Side-chain substitutions in a nanobody against a bacterial zinc ribbon protein

The starting design was a 124-residue nanobody directed at a putative zinc ribbon domain-containing protein from bacteria. All structures and binding effects described here were predicted by computation, and none was measured.

Target sequence: MEEKICQSCGMNMKSAEDFGTNADGTRNEEYCIYCYQNGTFTRDVTMEEMVETNLEYLDHWNKETGNNFTPDEARPMLREFLSILKRWNKE

Starting nanobody: EVQLVESGGGVVQPGRSLRLSCAASGFTISENYMHWVRQAPGKGLEWIGYISKRRRIFYNPSLKSLVTISRDDSTNTLYLQMNSLRAEDTAIYYCAKAKYPPGMGSGLDFFDYWGKGTLVTVSS

Structure prediction before any mutation:
Amino acid sequence: MEEKICQSCGMNMKSAEDFGTNADGTRNEEYCIYCYQNGTFTRDVTMEEMVETNLEYLDHWNKETGNNFTPDEARPMLREFLSILKRWNKE
Amino acid sequence: EVQLVESGGGVVQPGRSLRLSCAASGFTISENYMHWVRQAPGKGLEWIGYISKRRRIFYNPSLKSLVTISRDDSTNTLYLQMNSLRAEDTAIYYCAKAKYPPGMGSGLDFFDYWGKGTLVTVSS
Repeated sequence: MEEKICQSCGMNMKSAEDFGTNADGTRNEEYCIYCYQNGTFTRDVTMEEMVETNLEYLDHWNKETGNNFTPDEARPMLREFLSILKRWNKE
Repeated sequence: EVQLVESGGGVVQPGRSLRLSCAASGFTISENYMHWVRQAPGKGLEWIGYISKRRRIFYNPSLKSLVTISRDDSTNTLYLQMNSLRAEDTAIYYCAKAKYPPGMGSGLDFFDYWGKGTLVTVSS
């Protein structure tokens, strides 16, 4: 199965249970189960609030990649990442 | 066919500068996120930084003062300028392409293709 990235939060969707659901109960291919259920987003958040959620993984990412970003240093990079995802991309 | 070919490595003395090149074919670098990564002998991968489609550049904060990433869209080539080289900069240097900047929840899983790498040895 091709790996896909949730177009809301950016998580990898590696297995069937990671995918969200449409209003008719079928699998949504663009959003994960945590972000999208029954045809709607599960949380009413801003992109900046989603940046903060992603920052919860910063320590793990730093360790795995040999980096030492602070949250302030990582925010601009995370804004660029999220801004290209369908939920947040205005274009 | 996608290819990434790094060059410019070799043996250099501490304190010197070196510019690495990554020649890309089979895709357009300005339409992708281009990254540099290195691996020192016996160590894990260390992400150096990336340049976005719109030429925004992000660096590993530990390396930010030592490196500069650039690209030449007319030659489809990515560059890594390294200054004030130290023995700990000895590593194989790779370029890679991805659809995305690094995502914290996704780690480095985004890379579609890696080059073969070019060895830089910093030794007196």

Residues are numbered sequentially along each chain, without an antibody numbering scheme. The nanobody sat against a largely helical surface. In its third binding loop, CDR3, Tyr100 lay against target Ile5, Phe81, Ile84 and Leu85, while Pro101 and Pro102 covered target Trp61, Met77, Glu80 and Phe81. Met104 reached among target Asn54, Tyr57, Leu58, Trp61 and Leu78. From CDR2, Tyr50 and Phe58 met the target helix bearing Pro76, Met77 and Glu80. Framework residues Trp47, Asn60 and Ser62 formed hydrogen bonds along the target segment from Thr65 to Asn68.

Mutant 1. The CDR3 substitution G103S was predicted to strengthen binding. Glycine had only grazed target Trp61 and Phe81, whereas serine rested against Phe81, and binder Ser106 gained a hydrogen bond to target Asn12. A small side chain may have filled spare room and steadied the loop. This mutant became the working design.

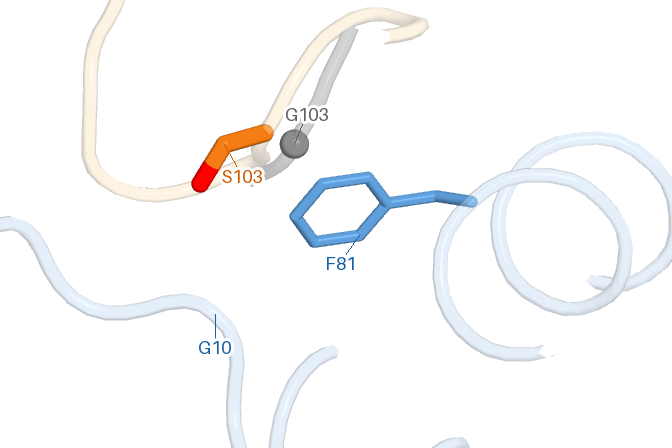
G103S beside target Gly10 and Phe81, with the old side chain in gray, the new one in orange and target residues in blue. Each close-up shows one of several predicted models, with close polar atoms joined by dashes; the text counts only contacts that most of the models share.

Mutant 2. Together, F58Y and S106G weakened predicted binding. Phe58 had lain against target Pro76 and Met77, and Ser106 had hydrogen-bonded to target Asn12. The mutant could not be placed reliably, so either the hydroxyl added near a nonpolar patch or the one removed from CDR3 might have been responsible.

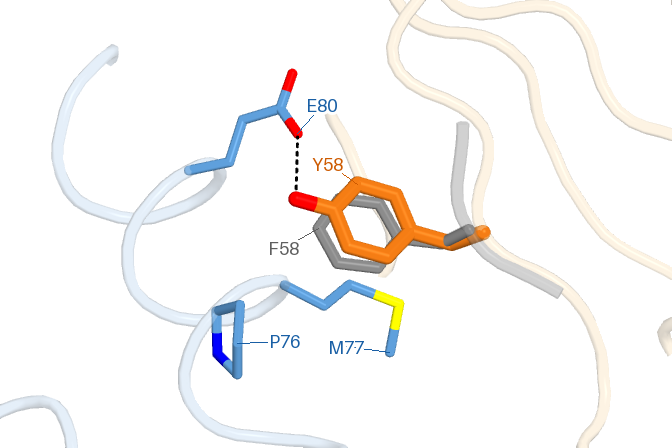
F58Y with target Pro76, Met77 and Glu80.

Mutant 3. S52N with K99W was predicted to weaken binding greatly. Ser52 in CDR2 had formed a hydrogen bond to target Glu80, while Lys99 in CDR3 only brushed target Ile84. Both replacements were bulkier, making crowding plausible, but no dependable structure emerged to show it.

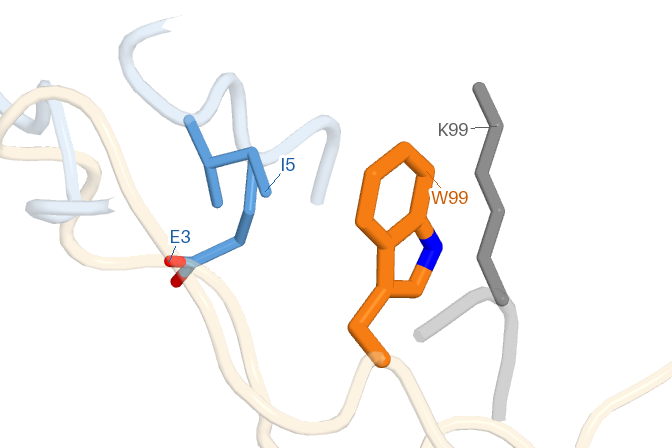
K99W laid onto the earlier design's pose, with target Glu3 and Ile5.

Mutant 4. Combining Y33F in CDR1 with Y50M in CDR2 weakened modelled binding and left the pose uncertain. Tyr33 had contacted target Ile84, and Tyr50 had lain across target Met77 and Glu80, hydrogen-bonding to the latter. Methionine could not supply that bond, a possible cause, although the two substitutions were not separated.

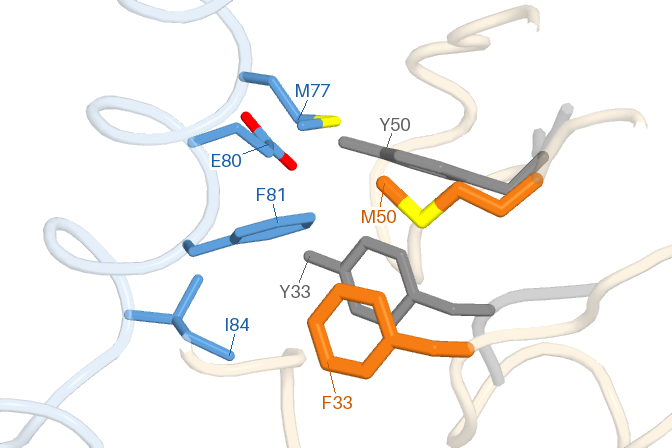
Y33F and Y50M with target Met77, Glu80, Phe81 and Ile84.

Mutant 5. On its own, S52Y was predicted to weaken binding. No reliable placement was found. Tyrosine carries its hydroxyl much farther from the backbone than serine does, so it probably could not reproduce the hydrogen bond to target Glu80 in the space available.

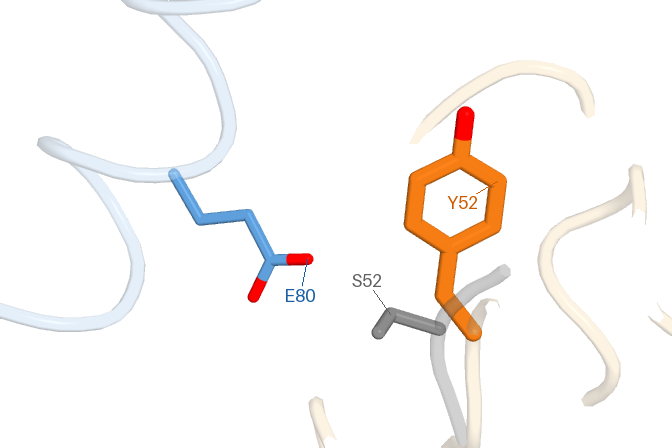
S52Y superimposed on the earlier design's pose, with target Glu80.

Mutant 6. Y33W and P102L brought a large drop in predicted binding. Tyr33 had touched target Ile84, and Pro102 had fitted against target Trp61 and Met77, but the new contacts could not be established. Proline restricts the backbone as well as offering a nonpolar surface, so its loss may have reshaped CDR3. The larger ring at binder position 33 could also have contributed.

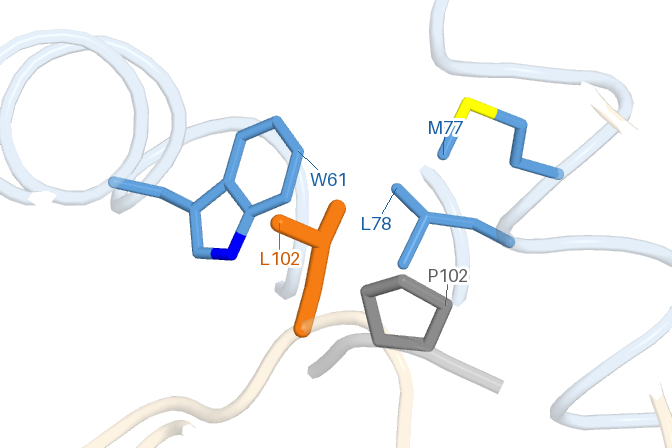
P102L with target Trp61, Met77 and Leu78.

Mutant 7. The single substitution M104S was predicted to weaken binding sharply. Methionine had occupied a hydrophobic pocket lined by target Tyr57, Leu58, Trp61 and Leu78, and with serine the nanobody found no convincing pose. A short polar side chain presumably left the pocket unfilled, giving up the benefit of burying nonpolar surface.

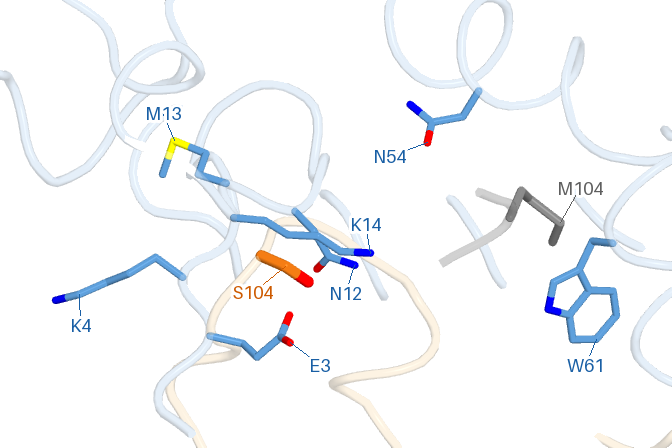
M104S laid onto the earlier design's pose, with target Glu3, Lys4, Asn12, Met13, Lys14, Asn54 and Trp61.

Mutant 8. Pairing P102L with S103V greatly weakened computed binding, and the complex was poorly defined. These neighbours had met target Trp61, Met77 and Phe81. A second setback involving P102L cast suspicion on the loss of proline, although a branched valine might also have fitted badly beside target Phe81.

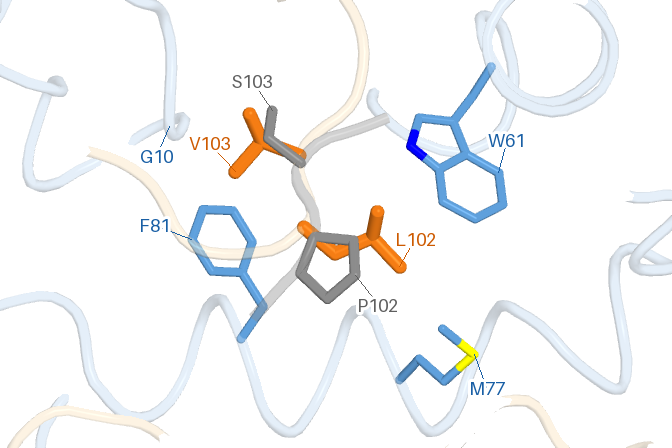
S103V and P102L with target Gly10, Trp61, Met77 and Phe81.

Mutant 9. F58V was predicted to weaken binding severely. The CDR2 phenyl ring had covered target Pro76 and Met77. No trustworthy pose was obtained, but valine was probably too short to span the same patch, which suggested that hydrophobic character alone was insufficient here.

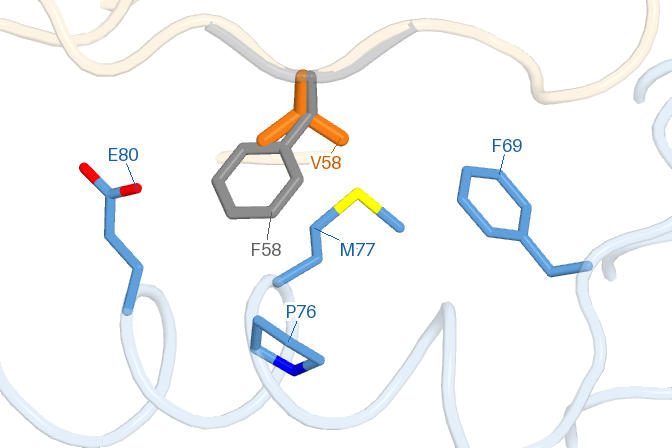
F58V overlaid on the earlier design's pose, with target Phe69, Pro76, Met77 and Glu80.

Mutant 10. With R56Y in CDR2, predicted binding became far weaker. Arginine had made only glancing contact with target Pro76 and Glu80, and the tyrosine could not be located with confidence. Such slight contacts did not explain so large an effect.

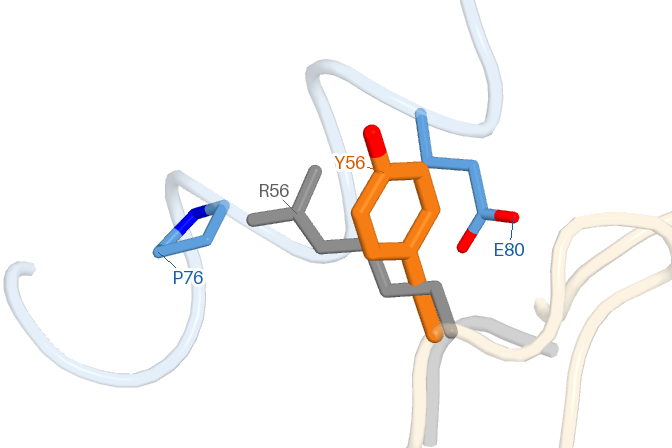
R56Y with target Pro76 and Glu80.

Mutant 11. P101H and S103L together were predicted to weaken binding greatly. Pro101 had rested against target Glu80 and Phe81, and Ser103 against that same phenylalanine. Two larger side chains may have crowded this spot or distorted the loop, though the mutant's placement was too uncertain to tell.

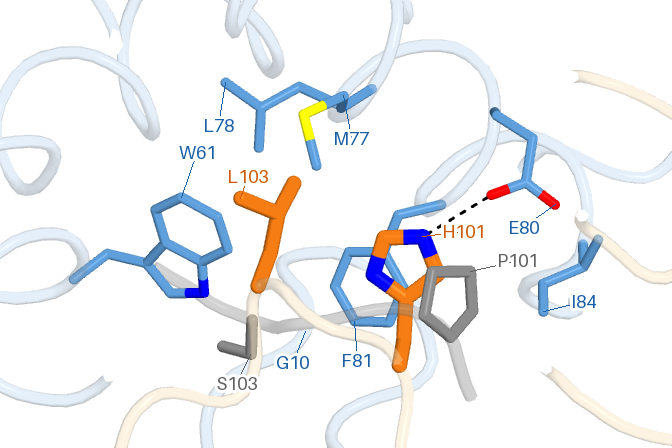
S103L and P101H with target Gly10, Trp61, Met77, Leu78, Glu80, Phe81 and Ile84.

Mutant 12. F58H with P102I left modelled binding much weaker and gave no settled pose. Both original residues had bordered target Met77, with Phe58 also meeting target Pro76 and Pro102 meeting target Trp61. The more polar ring, the lost proline or both could have disturbed this nonpolar cluster. The working design still carried only G103S.

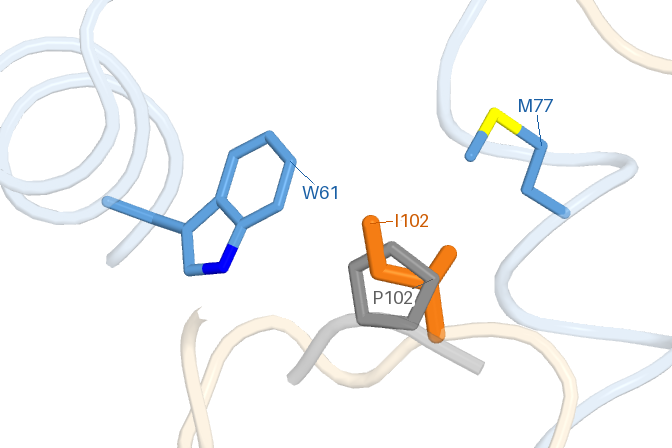
P102I with target Trp61 and Met77.

Mutant 13. The single substitution M104F was predicted to strengthen binding. Phenylalanine kept the contacts with target Tyr57, Leu58, Trp61 and Leu78 and also reached Ala74 and Met77. Binder Phe58 gained contact with target Glu80, and the backbone of binder Gly105 hydrogen-bonded to target His60, although Tyr50 lost its bond to target Glu80 and Pro102 its contact with target Met77. Taken with M104S, this suggested that the pocket favored being well filled with nonpolar atoms. M104F joined the working design.

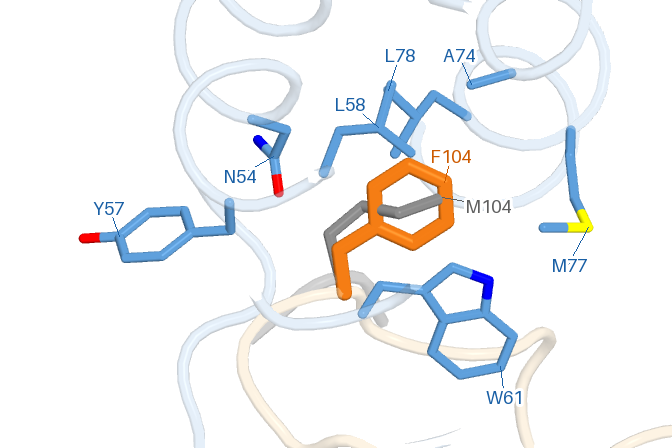
M104F with target Asn54, Tyr57, Leu58, Trp61, Ala74, Met77 and Leu78.

Mutant 14. In CDR2, S52G and R54S together strengthened predicted binding. Ser52 by then only skimmed target Glu80, and glycine made no lasting contact. Arg54 had lacked a steady partner, while its replacement lightly touched that glutamate. Binder Tyr50 recovered its packing and hydrogen bond with target Glu80, and Pro102 its contact with target Met77. In exchange, target Glu80 lost a salt bridge to binder Arg56 and contact with Phe58, and binder Pro101 parted from target Ile84. The smaller residues may have helped indirectly, by letting their neighbours settle. Both were kept.

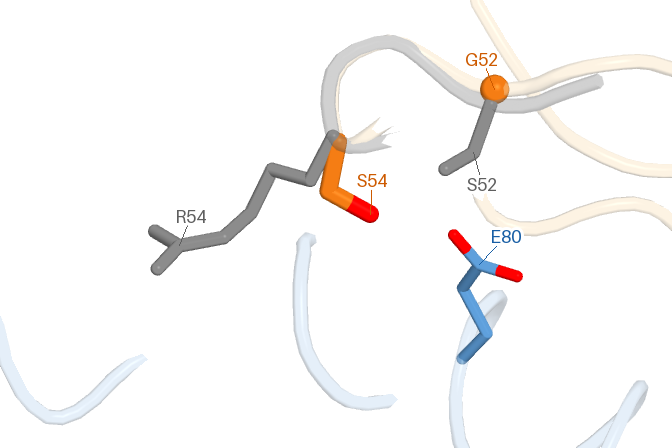
S52G and R54S with target Glu80.

Mutant 15. Y50G combined with D109T was predicted to weaken binding substantially. Glycine gave up the tyrosine's contacts with target Met77 and Glu80, including the hydrogen bond. In CDR3, Asp109 had formed a salt bridge with target Lys14 and a backbone hydrogen bond to target Asn12, despite lying near the like charge of target Glu3. Threonine merely grazed Glu3 and Asn12. Any relief of repulsion was apparently outweighed by the combined losses.

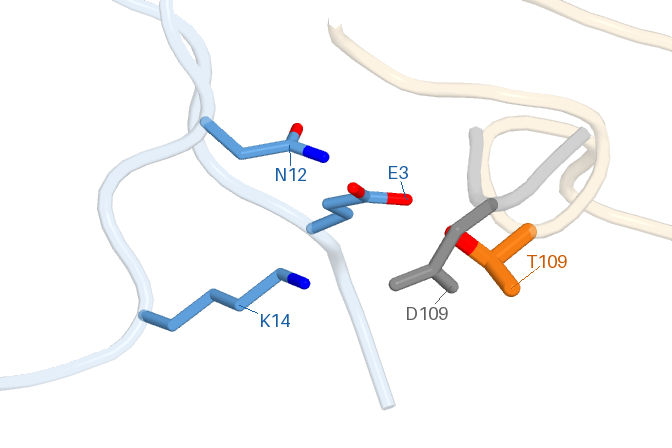
D109T with target Glu3, Asn12 and Lys14.

Mutant 16. P101R and G105T made computed binding far weaker, with no credible arrangement of the complex. Pro101 had lain against target Glu80 and Phe81, while Gly105 scarcely met target Tyr57 and His60. Proline and glycine both have unusual backbone preferences, so replacing them may have altered the turn that presented binder Phe104.

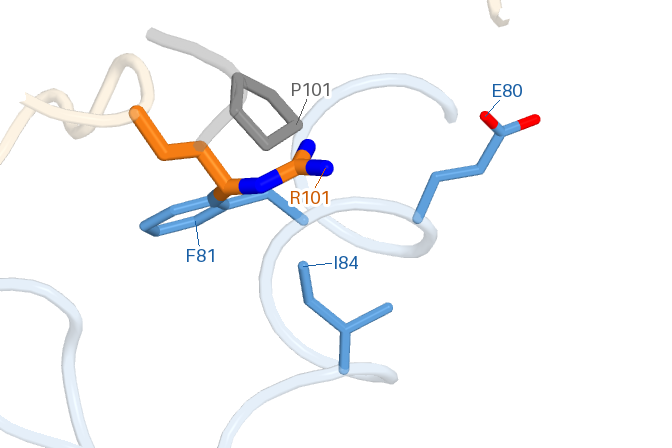
P101R with target Glu80, Phe81 and Ile84.

Mutant 17. R56S with F111L was predicted to strengthen binding. Where arginine had only brushed target Pro76 and Glu80, serine formed a hydrogen bond to Glu80. In CDR3, Leu111 lost the faint contact of Phe111 with target Glu3, while neighbouring Phe110 came to rest against target Trp61. Either new interaction could have accounted for the gain, and both substitutions entered the working design.

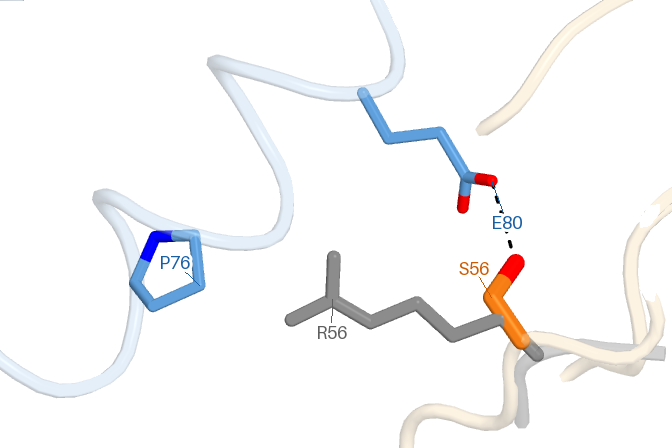
R56S with target Pro76 and Glu80.

Mutant 18. Y50W greatly weakened predicted binding. Tryptophan still met target Met77 but lost both packing and hydrogen bonding with target Glu80. Binder Trp47 also lost its contact with target Met77 and its backbone bond to target Asn67, and Tyr100 lost a hydrogen bond to target Gln7. Gains elsewhere, including a bond from binder Ser54 to target Glu80, did not compensate. The larger ring seemed to have unsettled the wider interface.

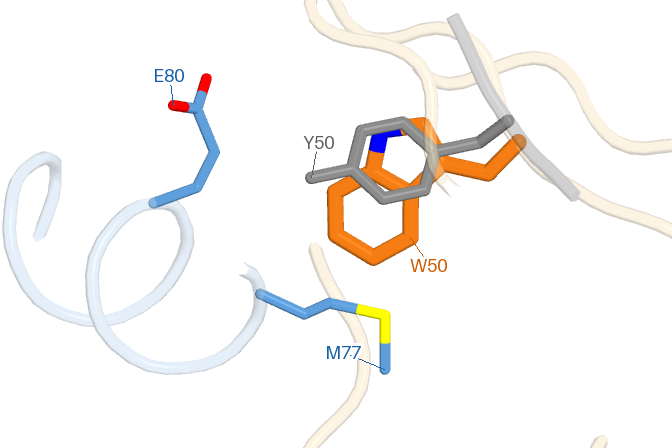
Y50W with target Met77 and Glu80.

Mutant 19. P102F with L108Y was predicted to weaken binding sharply. Phe102 added target Leu78 and Phe81 to the proline's contacts, and Tyr108 hydrogen-bonded to the backbone of target Thr65 but lost the leucine's contact with target Trp61. Meanwhile, framework Glu46 parted from target Gly66, and Trp47 lost its backbone bonds to target Thr65 and Asn67. Extra bulk in CDR3 may have won local contacts at the expense of the framework's fit.

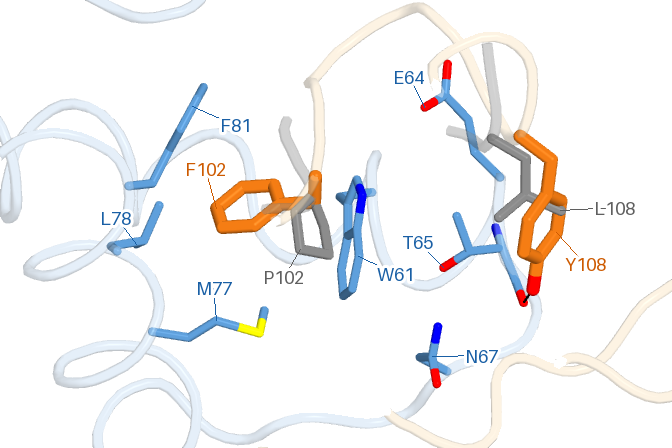
P102F and L108Y with target Trp61, Glu64, Thr65, Asn67, Met77, Leu78 and Phe81.

The best design overall was mutant 17, which carried S52G, R54S, R56S, G103S, M104F and F111L. Its predicted binding was far stronger than that of the starting nanobody, and its interface was modelled with confidence.

Final nanobody: EVQLVESGGGVVQPGRSLRLSCAASGFTISENYMHWVRQAPGKGLEWIGYIGKSRSIFYNPSLKSLVTISRDDSTNTLYLQMNSLRAEDTAIYYCAKAKYPPSFGSGLDFLDYWGKGTLVTVSS

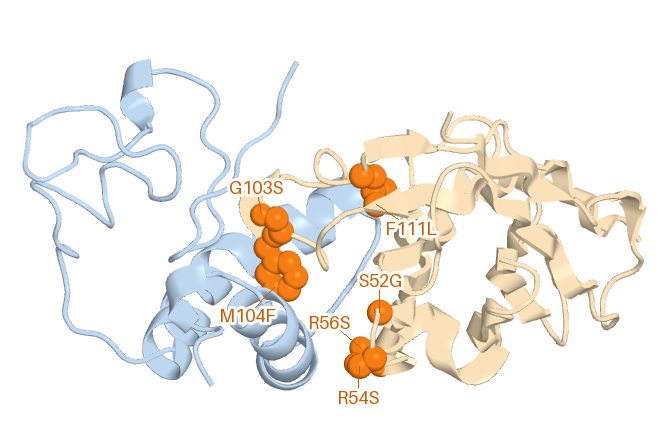
The final complex, with the target in pale blue, the binder in pale orange and side chains that differ from the start as orange spheres.

Against this target, the predictions favored a binder that covered the nonpolar surface around target Trp61, Met77 and Phe81 with a closely fitting CDR3. The clearest preferences were for a large hydrophobic side chain at binder position 104, where phenylalanine outperformed methionine, and for serine over glycine at 103. Prolines at 101 and 102 appeared worth keeping, although they were only ever replaced alongside other residues. Binder Tyr100 and framework Trp47, Asn60 and Ser62 also carried the interface but were never varied.

In CDR2, the predictions favored tyrosine at 50, which both covered target Met77 and hydrogen-bonded to target Glu80, and phenylalanine at 58. Small residues at 52, 54 and 56 were favored in paired substitutions, with Ser56 giving that glutamate another hydrogen-bond partner. The changes to avoid were a small polar residue at 104, a short side chain at 58, tryptophan at 50, tyrosine at 52 or 56, and added CDR3 bulk that came at the cost of the framework's backbone hydrogen bonds.